Engineering an antibody against a flavodoxin-like protein

The target is a flavodoxin-like domain-containing protein from Thermoplasmata. Its site is a surface of helices rich in lysine and arginine, together with neighboring loops.

Target sequence: MKVCIVYDSKYGNGKKCVEYLQHIIAAKKYDVEIFSVHETKPSSLPKADYYIFSSPTHIGSPTRKMKKFLRNLSVTKANYALMTTCIDFKTKALQKMEKILQNKGMIKASDGIKIKVNGMKGSLEESYKQKLEEFADKMFSTYPKDA

Starting antibody Fv: VH: EVQLQESGPSLVKPSQTLSLTCSVTGDSITKDNNSWIRKFPGNKLEYMGYITPRGDTSYHPSLKSRISITRDTSKNQYYLQLNSVTTEDTATYYCARMQEDYWGQGTSVTVSS VL: DIVLTQSPATLSVTPGDSVSLSCRASQSVDDDLHWYQQKSHESPRLLIKYADELESGIPSRFSGSGSGTDFTLSINSVETEDFGMYFCQQDDDNPYTFGGGTKLEIK

Folding the sequences together gives this model.
């Protein structure tokens, strides 16, 4: 199984989350790569079995850079899951990203996750690693492990 | 090249159902949202609703009790059904793929007894 | 519903004038605000997507700006083919809505 993680991060919390998620997925013996929306074109993403898109919440929404990335995504009909880092759990960032991906014909494979941050430059919630482990377990619960 | 074309009646009586077809060529209707928009006399536009690549629909709340958007992927067509029409439903109806800026030419529908 | 209020309702100009059309949203729509032109007996045509991205094939005299609630379409040196209706449209939240339109007409 090949997994592609695409993220945006302004203050490093999102990057910490996707790096830990990469570690978890690699420990499951899956191929996983991380791509920043600042360094990668949507058309340059490799073909993968599963895509994970992560954006911080910016005023109830994903970042503009992530939204533009998703709008220009050339991949279609692939499995995805979503993550946002947020101060306020009332964020609609996951729903907004999902709307764009549904317009592209992407397949929602599992529920998205919200990871709380304590202010814009604040720390991640204490349980974020456990939440990411549970998120990864859910994503791959319907797929056989490395055979 | 993607092309959209509306077809259906130009005259419908009050209380009847308006049924329109959008025929799409050049691309699959399952690759993007497909929408219905109408233009009233007086140049006011209304976004009536859309159907997603997965077949989910979203409707304007003022129409929700009367509108249905459906599709037939084997014919590459999608449809508008508007029940219980009144003269206030007189408009030019467009099918569109808004994100790619593909529009039909529009079909004029008059609701009159 | 997100209400988009366009002003002015009518703008009378001479070819060569530069103009600005306003669209104000009743709540933030981020950059999910698009500008369409519609001439008599034609289908709408996308000019600007996502507030400020010029659509391919649209002349560079058109530009868009704004985010959140306040948006502007600018036309630098209006040409005779520019006369017609201009609509803003949001797809940030359902139901998607159009503004009431601005008619650009010859003075």
């Amino acid at each position: 199984m090949k997994v592609c993680i695409v993220y945006d991060s302004k203050y490093g919390n999102g990057k910490k989350c996707v790096e830990y998620l990469q570690h978890i997925i690699a420990a499951k013996k899956y191929d996983v790569e991380i791509f920043s929306v600042h360094e990668t074109k949507p058309s340059s993403l490799p073909k993968a079995d599963y895509y994970i898109f992560s954006s911080p919440t910016h005023i109830g929404s994903p970042t503009r850079k992530m939204k533009k990335f998703l709008r220009n995504l050339s991949v279609t009909k692939a499995n995805y899951a979503l993550m946002t880092t947020c101060i306020d759990f009332k964020t609609k960032a996951l729903q907004k990203m999902e709307k764009i991906l549904q317009n592209k014909g992407m397949i929602k494979a599992s529920d998205g996750i919200k990871i709380k941050v304590n202010g814009m430059k604040g720390s991640l919630e204490e349980s974020y690693k456990q939440k990411l482990e549970e998120f990864a377990d859910k994503m791959f619960s319907t797929y056989p492990k490395d055979a | 090249e993607v092309q959209l074309q509306e077809s259906g009646p130009s005259l419908v009586k009050p209380s009847q159902t308006l049924s329109l077809t959008c025929s799409v060529t050049g691309d699959s209707i399952t690759k993007d949202n497909n929408s219905w928009i109408r233009k009233f006399p007086g140049n006011k536009l209304e976004y009536m609703g859309y159907i997603t690549p997965r077949g989910d629909t979203s409707y304007h709340p003022s129409l929700k009790s009367r509108i249905s958007i459906t599709r037939d992927t084997s014919k590459n067509q999608y449809y508008l059904q508007l029940n219980s029409v009144t003269t206030e439903d007189t408009a030019t109806y467009y099918c569109a793929r808004m994100q790619e800026d593909y529009w039909g030419q529009g079909t004029s529908v008059t609701v009159s007894s | 519903d997100i209400v988009l209020t366009q002003s002015p309702a009518t703008l009378s100009v001479t070819p060569g004038d530069s103009v600005s059309l306003s669209c104000r949203a009743s709540q933030s729509v981020d950059d999910d605000l698009h500008w369409y032109q519609q001439k008599s007996h034609e289908s709408p045509r996308l000019l600007i997507k996502y507030a400020d991205e010029l659509e391919s094939g649209i002349p560079s005299r058109f530009s868009g700006s704004g985010s959140g609630t306040d948006f502007t379409l600018s036309i630098n040196s209006v040409e005779t083919e520019d006369f017609g209706m201009y609509f803003c449209q949001q797809d940030d939240d359902n139901p998607y809505t159009f503004g009431g339109g601005t008619k650009l007409e010859i003075k």

Numbering is sequential along each chain, and antibody residues are labeled heavy or light. At the start, light Asp30, Asp31 and Asp32 in CDR-L1 face target Arg64, Lys67, Arg71 and Lys96, while the heavy chain gathers around target Asn103. All structures and outcomes here come from computational prediction, and none has been confirmed by experiment.

The first trial, light Tyr50Phe in CDR-L2, makes little predicted difference, and the starting design remains the current lead. The tyrosine rests against target Arg71. Phenylalanine keeps the ring without the hydroxyl, which suggests that the hydroxyl adds little, although the new side chain cannot be placed reliably.

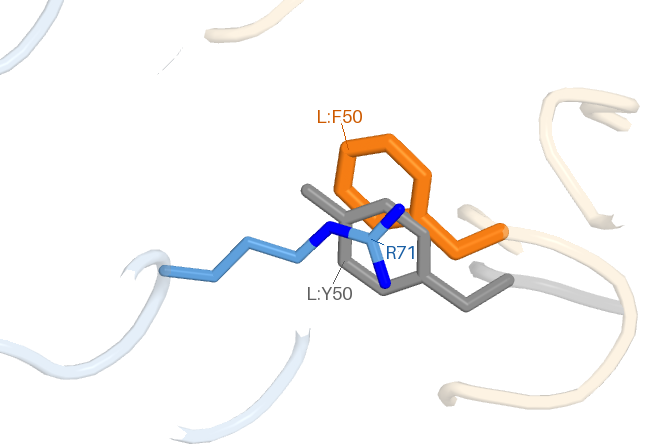
Light Tyr50Phe is shown beside target Arg71, with the old side chain gray, the new one orange and the target blue. In every panel, a dashed line is a polar contact in that particular model; the text counts only contacts that most of the models share.

At the same position, light Tyr50Glu gives a predicted loss and is dropped. Glutamate could in principle pair with target Arg71, but its placement is uncertain. Since phenylalanine is tolerated, a flat ring against the arginine may be worth more here than an opposite charge.

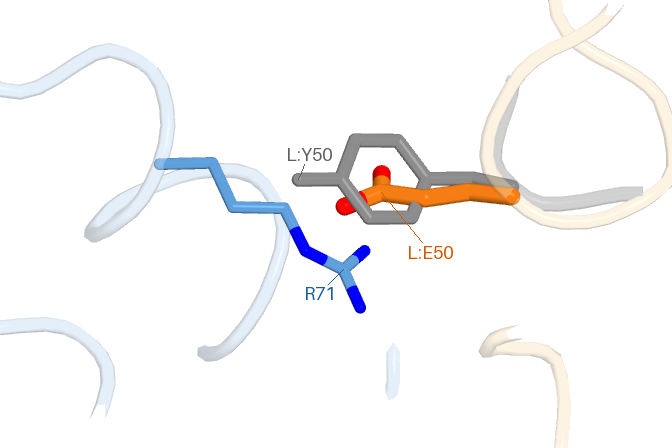
Light Tyr50Glu is laid onto the earlier design's pose, beside target Arg71.

Light Glu53Tyr, also in CDR-L2, is set aside with a predicted loss. The glutamate only grazes target Arg64 and Lys68, and the tyrosine's contacts are unresolved. Charges attract even without close contact, so removing an acid near these basic residues may explain the cost.

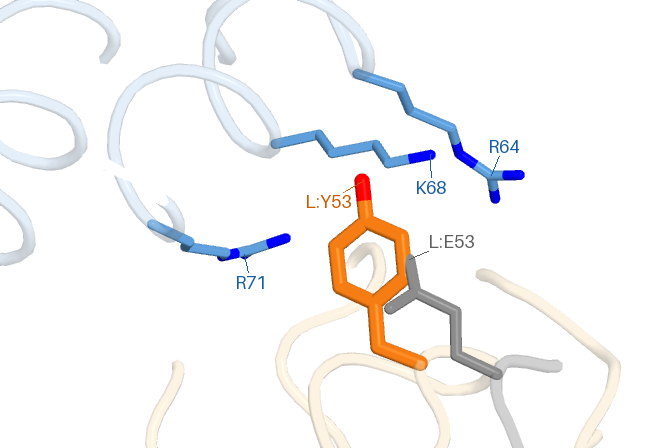
Light Glu53Tyr is shown with target Arg64, Lys68 and Arg71.

Heavy Thr52Leu in CDR-H2 brings a large predicted gain and becomes the current lead. Threonine has no consistent contact with the target, whereas leucine lies against target Asn103, and nearby heavy Arg54 now meets target Ile107. The longer, nonpolar side chain probably fills space that threonine leaves open and helps seat the loop.

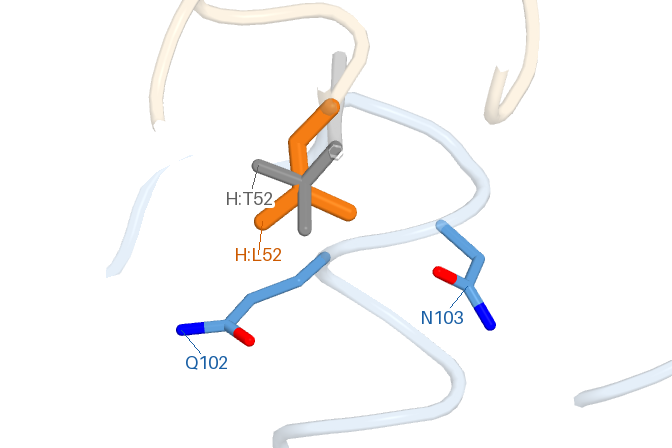
Heavy Thr52Leu is shown with target Gln102 and Asn103.

In CDR-L1, light Asp30Phe produces a large predicted loss and is discarded. The aspartate forms a hydrogen bond to target Ser61 and salt bridges to target Lys67 and Lys96. Phenylalanine can make neither kind of bond and instead leans on target Gly60 and Lys96. The antibody also shifts, separating heavy Leu52 from target Asn103 and breaking the bridge from light Asp31 to target Arg71. Light Asp30 thus appears to help position the whole interface.

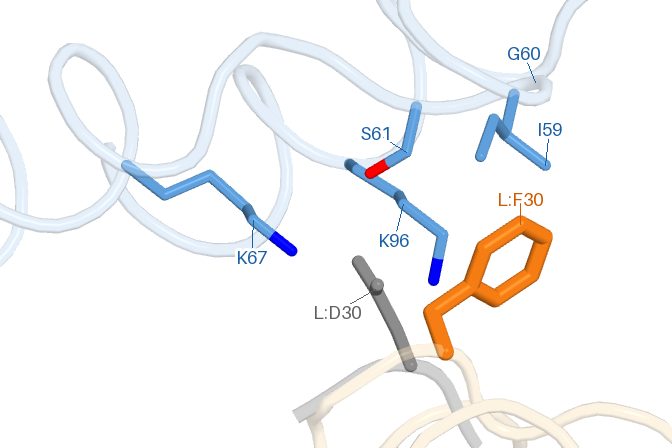
Light Asp30Phe is shown with target Gly60, Ser61, Lys67 and Lys96.

A predicted gain follows from light Asp31Glu, which joins heavy Leu52 in the current lead. The aspartate bridges to target Arg64, Lys67 and Arg71. Glutamate, longer by a methylene group, still pairs with target Lys67 and Arg71 and lies against target Arg64 without a salt bridge. Meanwhile, light Asp32 switches from target Arg71 to Lys67. The added reach may let the neighboring acids share these basic partners more comfortably.

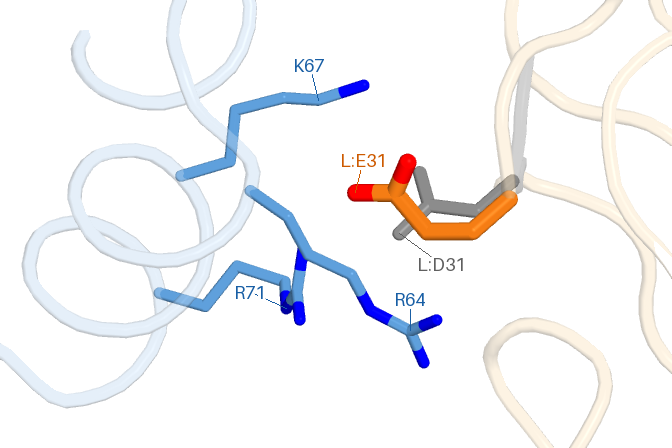
Light Asp31Glu is shown with target Arg64, Lys67 and Arg71.

The same lengthening next door, light Asp32Glu, leaves the prediction about level and is not adopted. Glutamate keeps the salt bridge to target Lys67 and also reaches target Arg71. That arginine already pairs with light Glu31, which may be why the extra bridge brings no clear benefit.

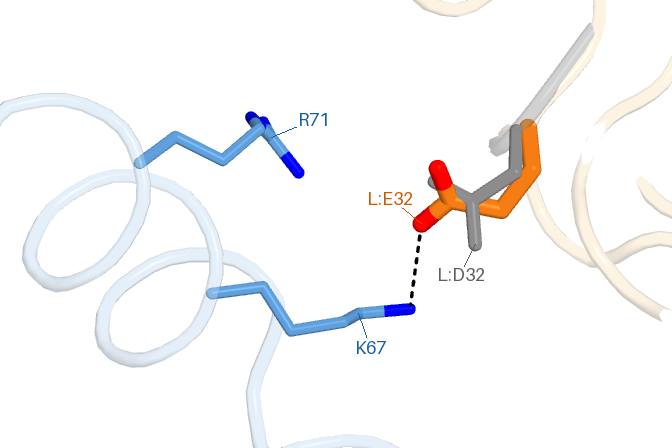
Light Asp32Glu is shown with target Lys67 and Arg71.

Light Asp30Tyr incurs a large predicted loss, so the aspartate stays. No dependable arrangement emerges for the tyrosine. Its hydroxyl can form hydrogen bonds, but like phenylalanine it is bulky and uncharged, and presumably cannot replace a carboxylate between target Lys67 and Lys96.

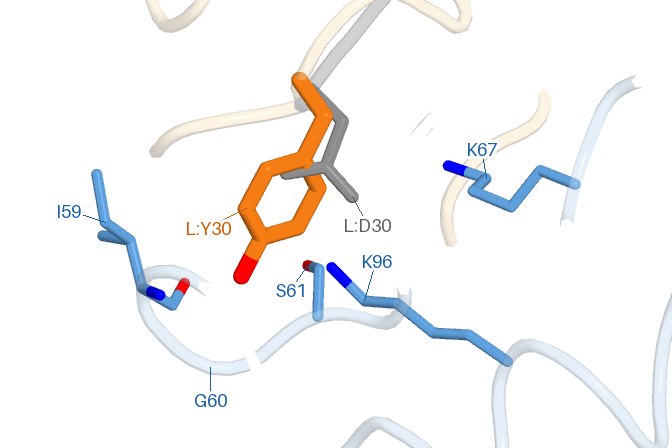
Light Asp30Tyr is laid onto the earlier design's pose, near target Ser61, Lys67 and Lys96.

Back in CDR-H2, heavy Arg54Asn is rejected with a large predicted loss. Arginine lies along target Gly105 and Ile107, while the shorter asparagine makes no lasting contact. Light Asp32 picks up a bridge to target Arg71, but this does not compensate. Because its partners are uncharged, heavy Arg54 probably contributes through length and packing surface.

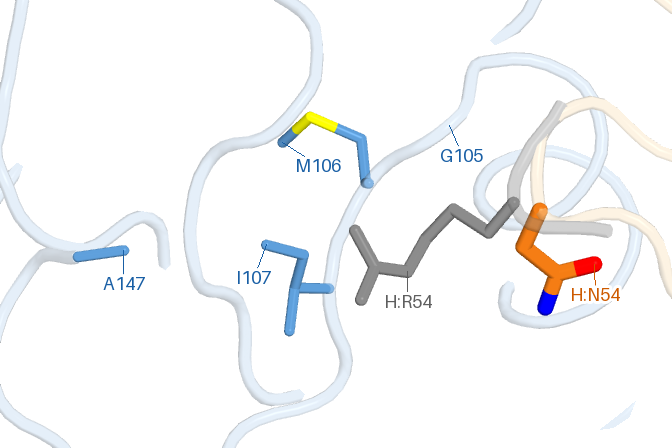
Heavy Arg54Asn is shown with target Gly105, Met106 and Ile107.

With light Asp30Leu, the result is a large predicted loss, and the current lead stands. Leucine's contacts cannot be assigned with confidence. It is much closer to aspartate in shape than the aromatic rings are, so the losses here likely reflect the missing carboxylate more than bulk alone.

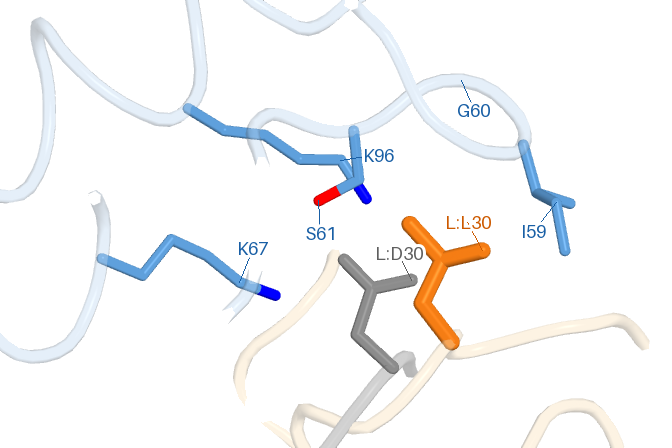
Light Asp30Leu is shown with target Ser61, Lys67 and Lys96.

Light Glu53Phe leads to a large predicted loss and is not kept. In the current lead, this glutamate forms a salt bridge with target Arg64. Phenylalanine, whose position is uncertain, cannot supply that bond. Together with the tyrosine trial, this suggests that the position favors an acid over a ring.

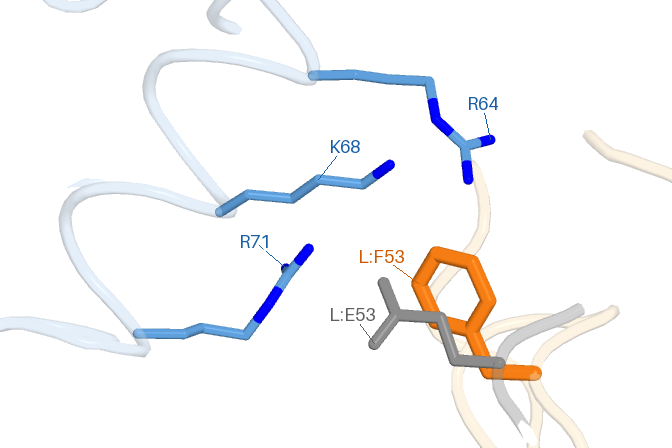
Light Glu53Phe is shown with target Arg64, Lys68 and Arg71.

In CDR-L3, light Asp91Glu is predicted to be roughly neutral, and the current lead is unchanged. The aspartate is linked to target Lys99 by a backbone hydrogen bond, whereas glutamate only brushes that residue. The bond therefore seems to contribute little.

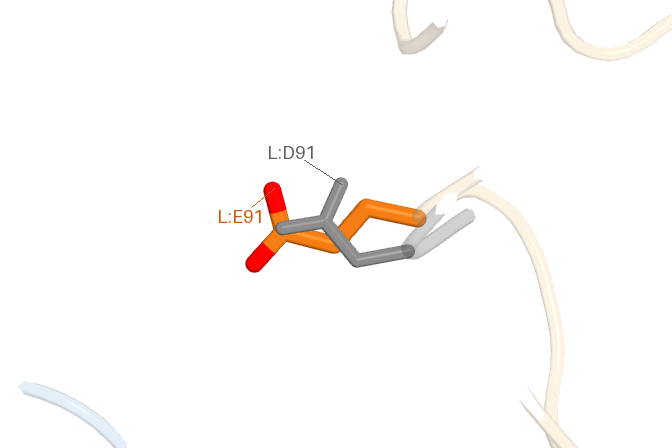
Light Asp91Glu is shown with no target residue close enough to be drawn.

The substitution light Asp30Glu yields a predicted loss and is dropped. Glutamate preserves the hydrogen bond to target Ser61 and the bridges to target Lys67 and Lys96, and adds packing against the latter. However, light Asp32 moves from target Lys67 to Arg71. The contacts do not clearly explain the loss, though the longer side chain may crowd the network. Retaining the charge plausibly makes this setback milder than those with uncharged residues.

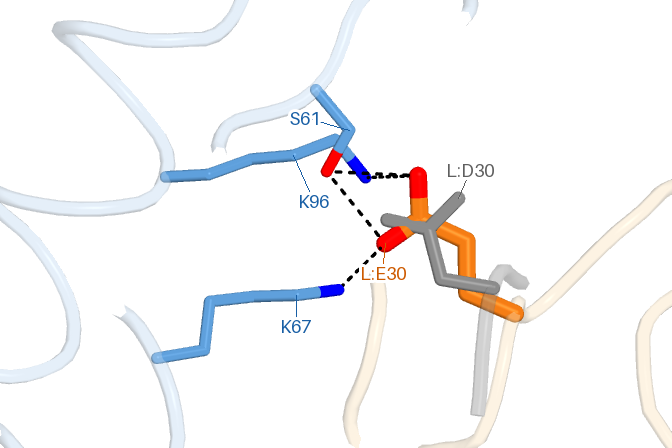
Light Asp30Glu is shown with target Ser61, Lys67 and Lys96.

For light Glu31Trp, the predicted loss is large, and glutamate is retained. The substitution removes the charge that pairs with target Lys67 and Arg71. Tryptophan has no reliable modelled position, but the lost attraction and the bulk of its ring are both likely causes.

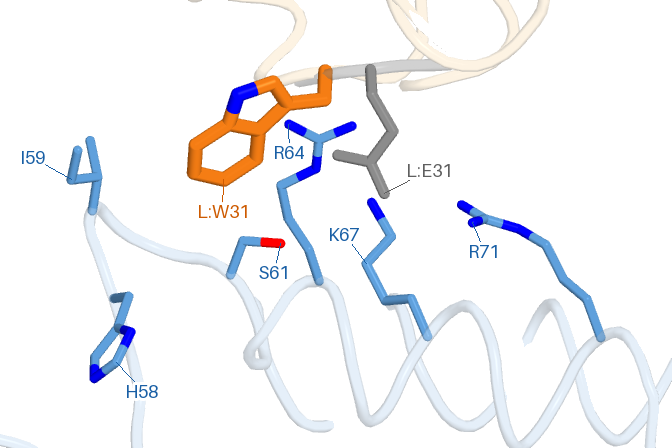
Light Glu31Trp is shown with target residues including Arg64, Lys67 and Arg71.

Heavy Lys31Tyr in CDR-H1 leaves the prediction essentially unchanged and is not carried forward. Lysine only skims target Asn103, and tyrosine is similarly marginal against target Lys77 and Asn103. The position seems too peripheral for this change in chemistry to matter.

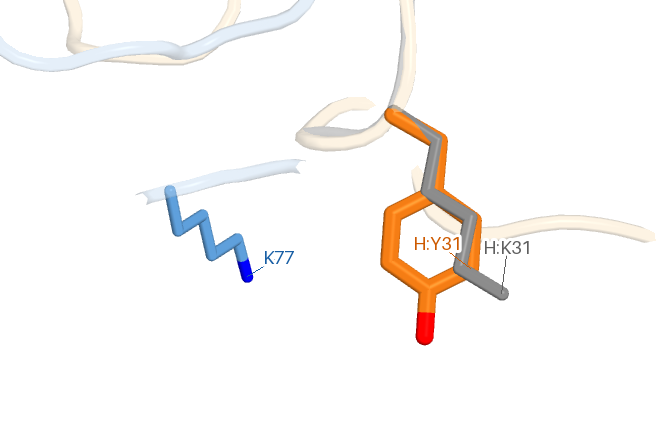
Heavy Lys31Tyr is shown with target Lys77.

The best design overall is heavy Thr52Leu/light Asp31Glu. It represents a large predicted gain over the start, and its interface is modelled with moderate confidence.

Final antibody Fv: VH: EVQLQESGPSLVKPSQTLSLTCSVTGDSITKDNNSWIRKFPGNKLEYMGYILPRGDTSYHPSLKSRISITRDTSKNQYYLQLNSVTTEDTATYYCARMQEDYWGQGTSVTVSS VL: DIVLTQSPATLSVTPGDSVSLSCRASQSVDEDLHWYQQKSHESPRLLIKYADELESGIPSRFSGSGSGTDFTLSINSVETEDFGMYFCQQDDDNPYTFGGGTKLEIK

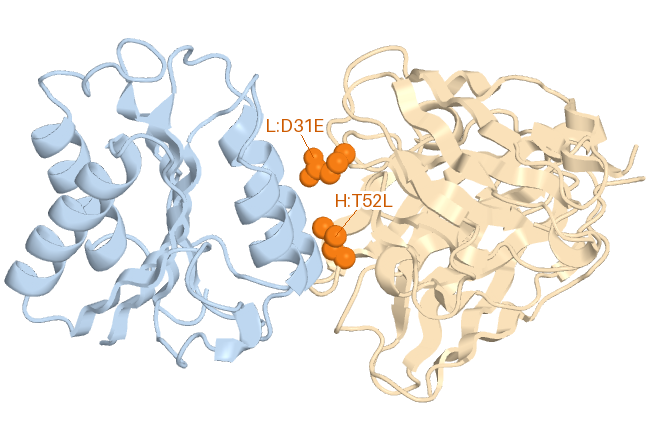
The final complex is shown with the target pale blue, the antibody pale orange and the side chains that differ from the start as orange spheres.

Against this target, the predictions favor an acidic light chain facing the basic surface, with side-chain length matched to each position. Light position 30 does best with aspartate, which engages target Ser61, Lys67 and Lys96, while light position 31 prefers glutamate against target Arg64, Lys67 and Arg71. Either acid serves at light positions 32 and 91. Light position 53 favors glutamate near target Arg64, but light position 50 favors an aromatic ring beside target Arg71. On the heavy chain, the predictions reward side chains long enough to pack: leucine at position 52 against target Gln102 and Asn103, and arginine at position 54 along target Gly105 and Ile107. Heavy Asn33 and Pro53 and light Asp52 and Asp92 also make contacts, but remain untested.

The predictions argue against hydrophobic or aromatic replacements for the acids at light positions 30, 31 and 53, against lengthening light Asp30, against glutamate at light position 50, and against shortening heavy Arg54.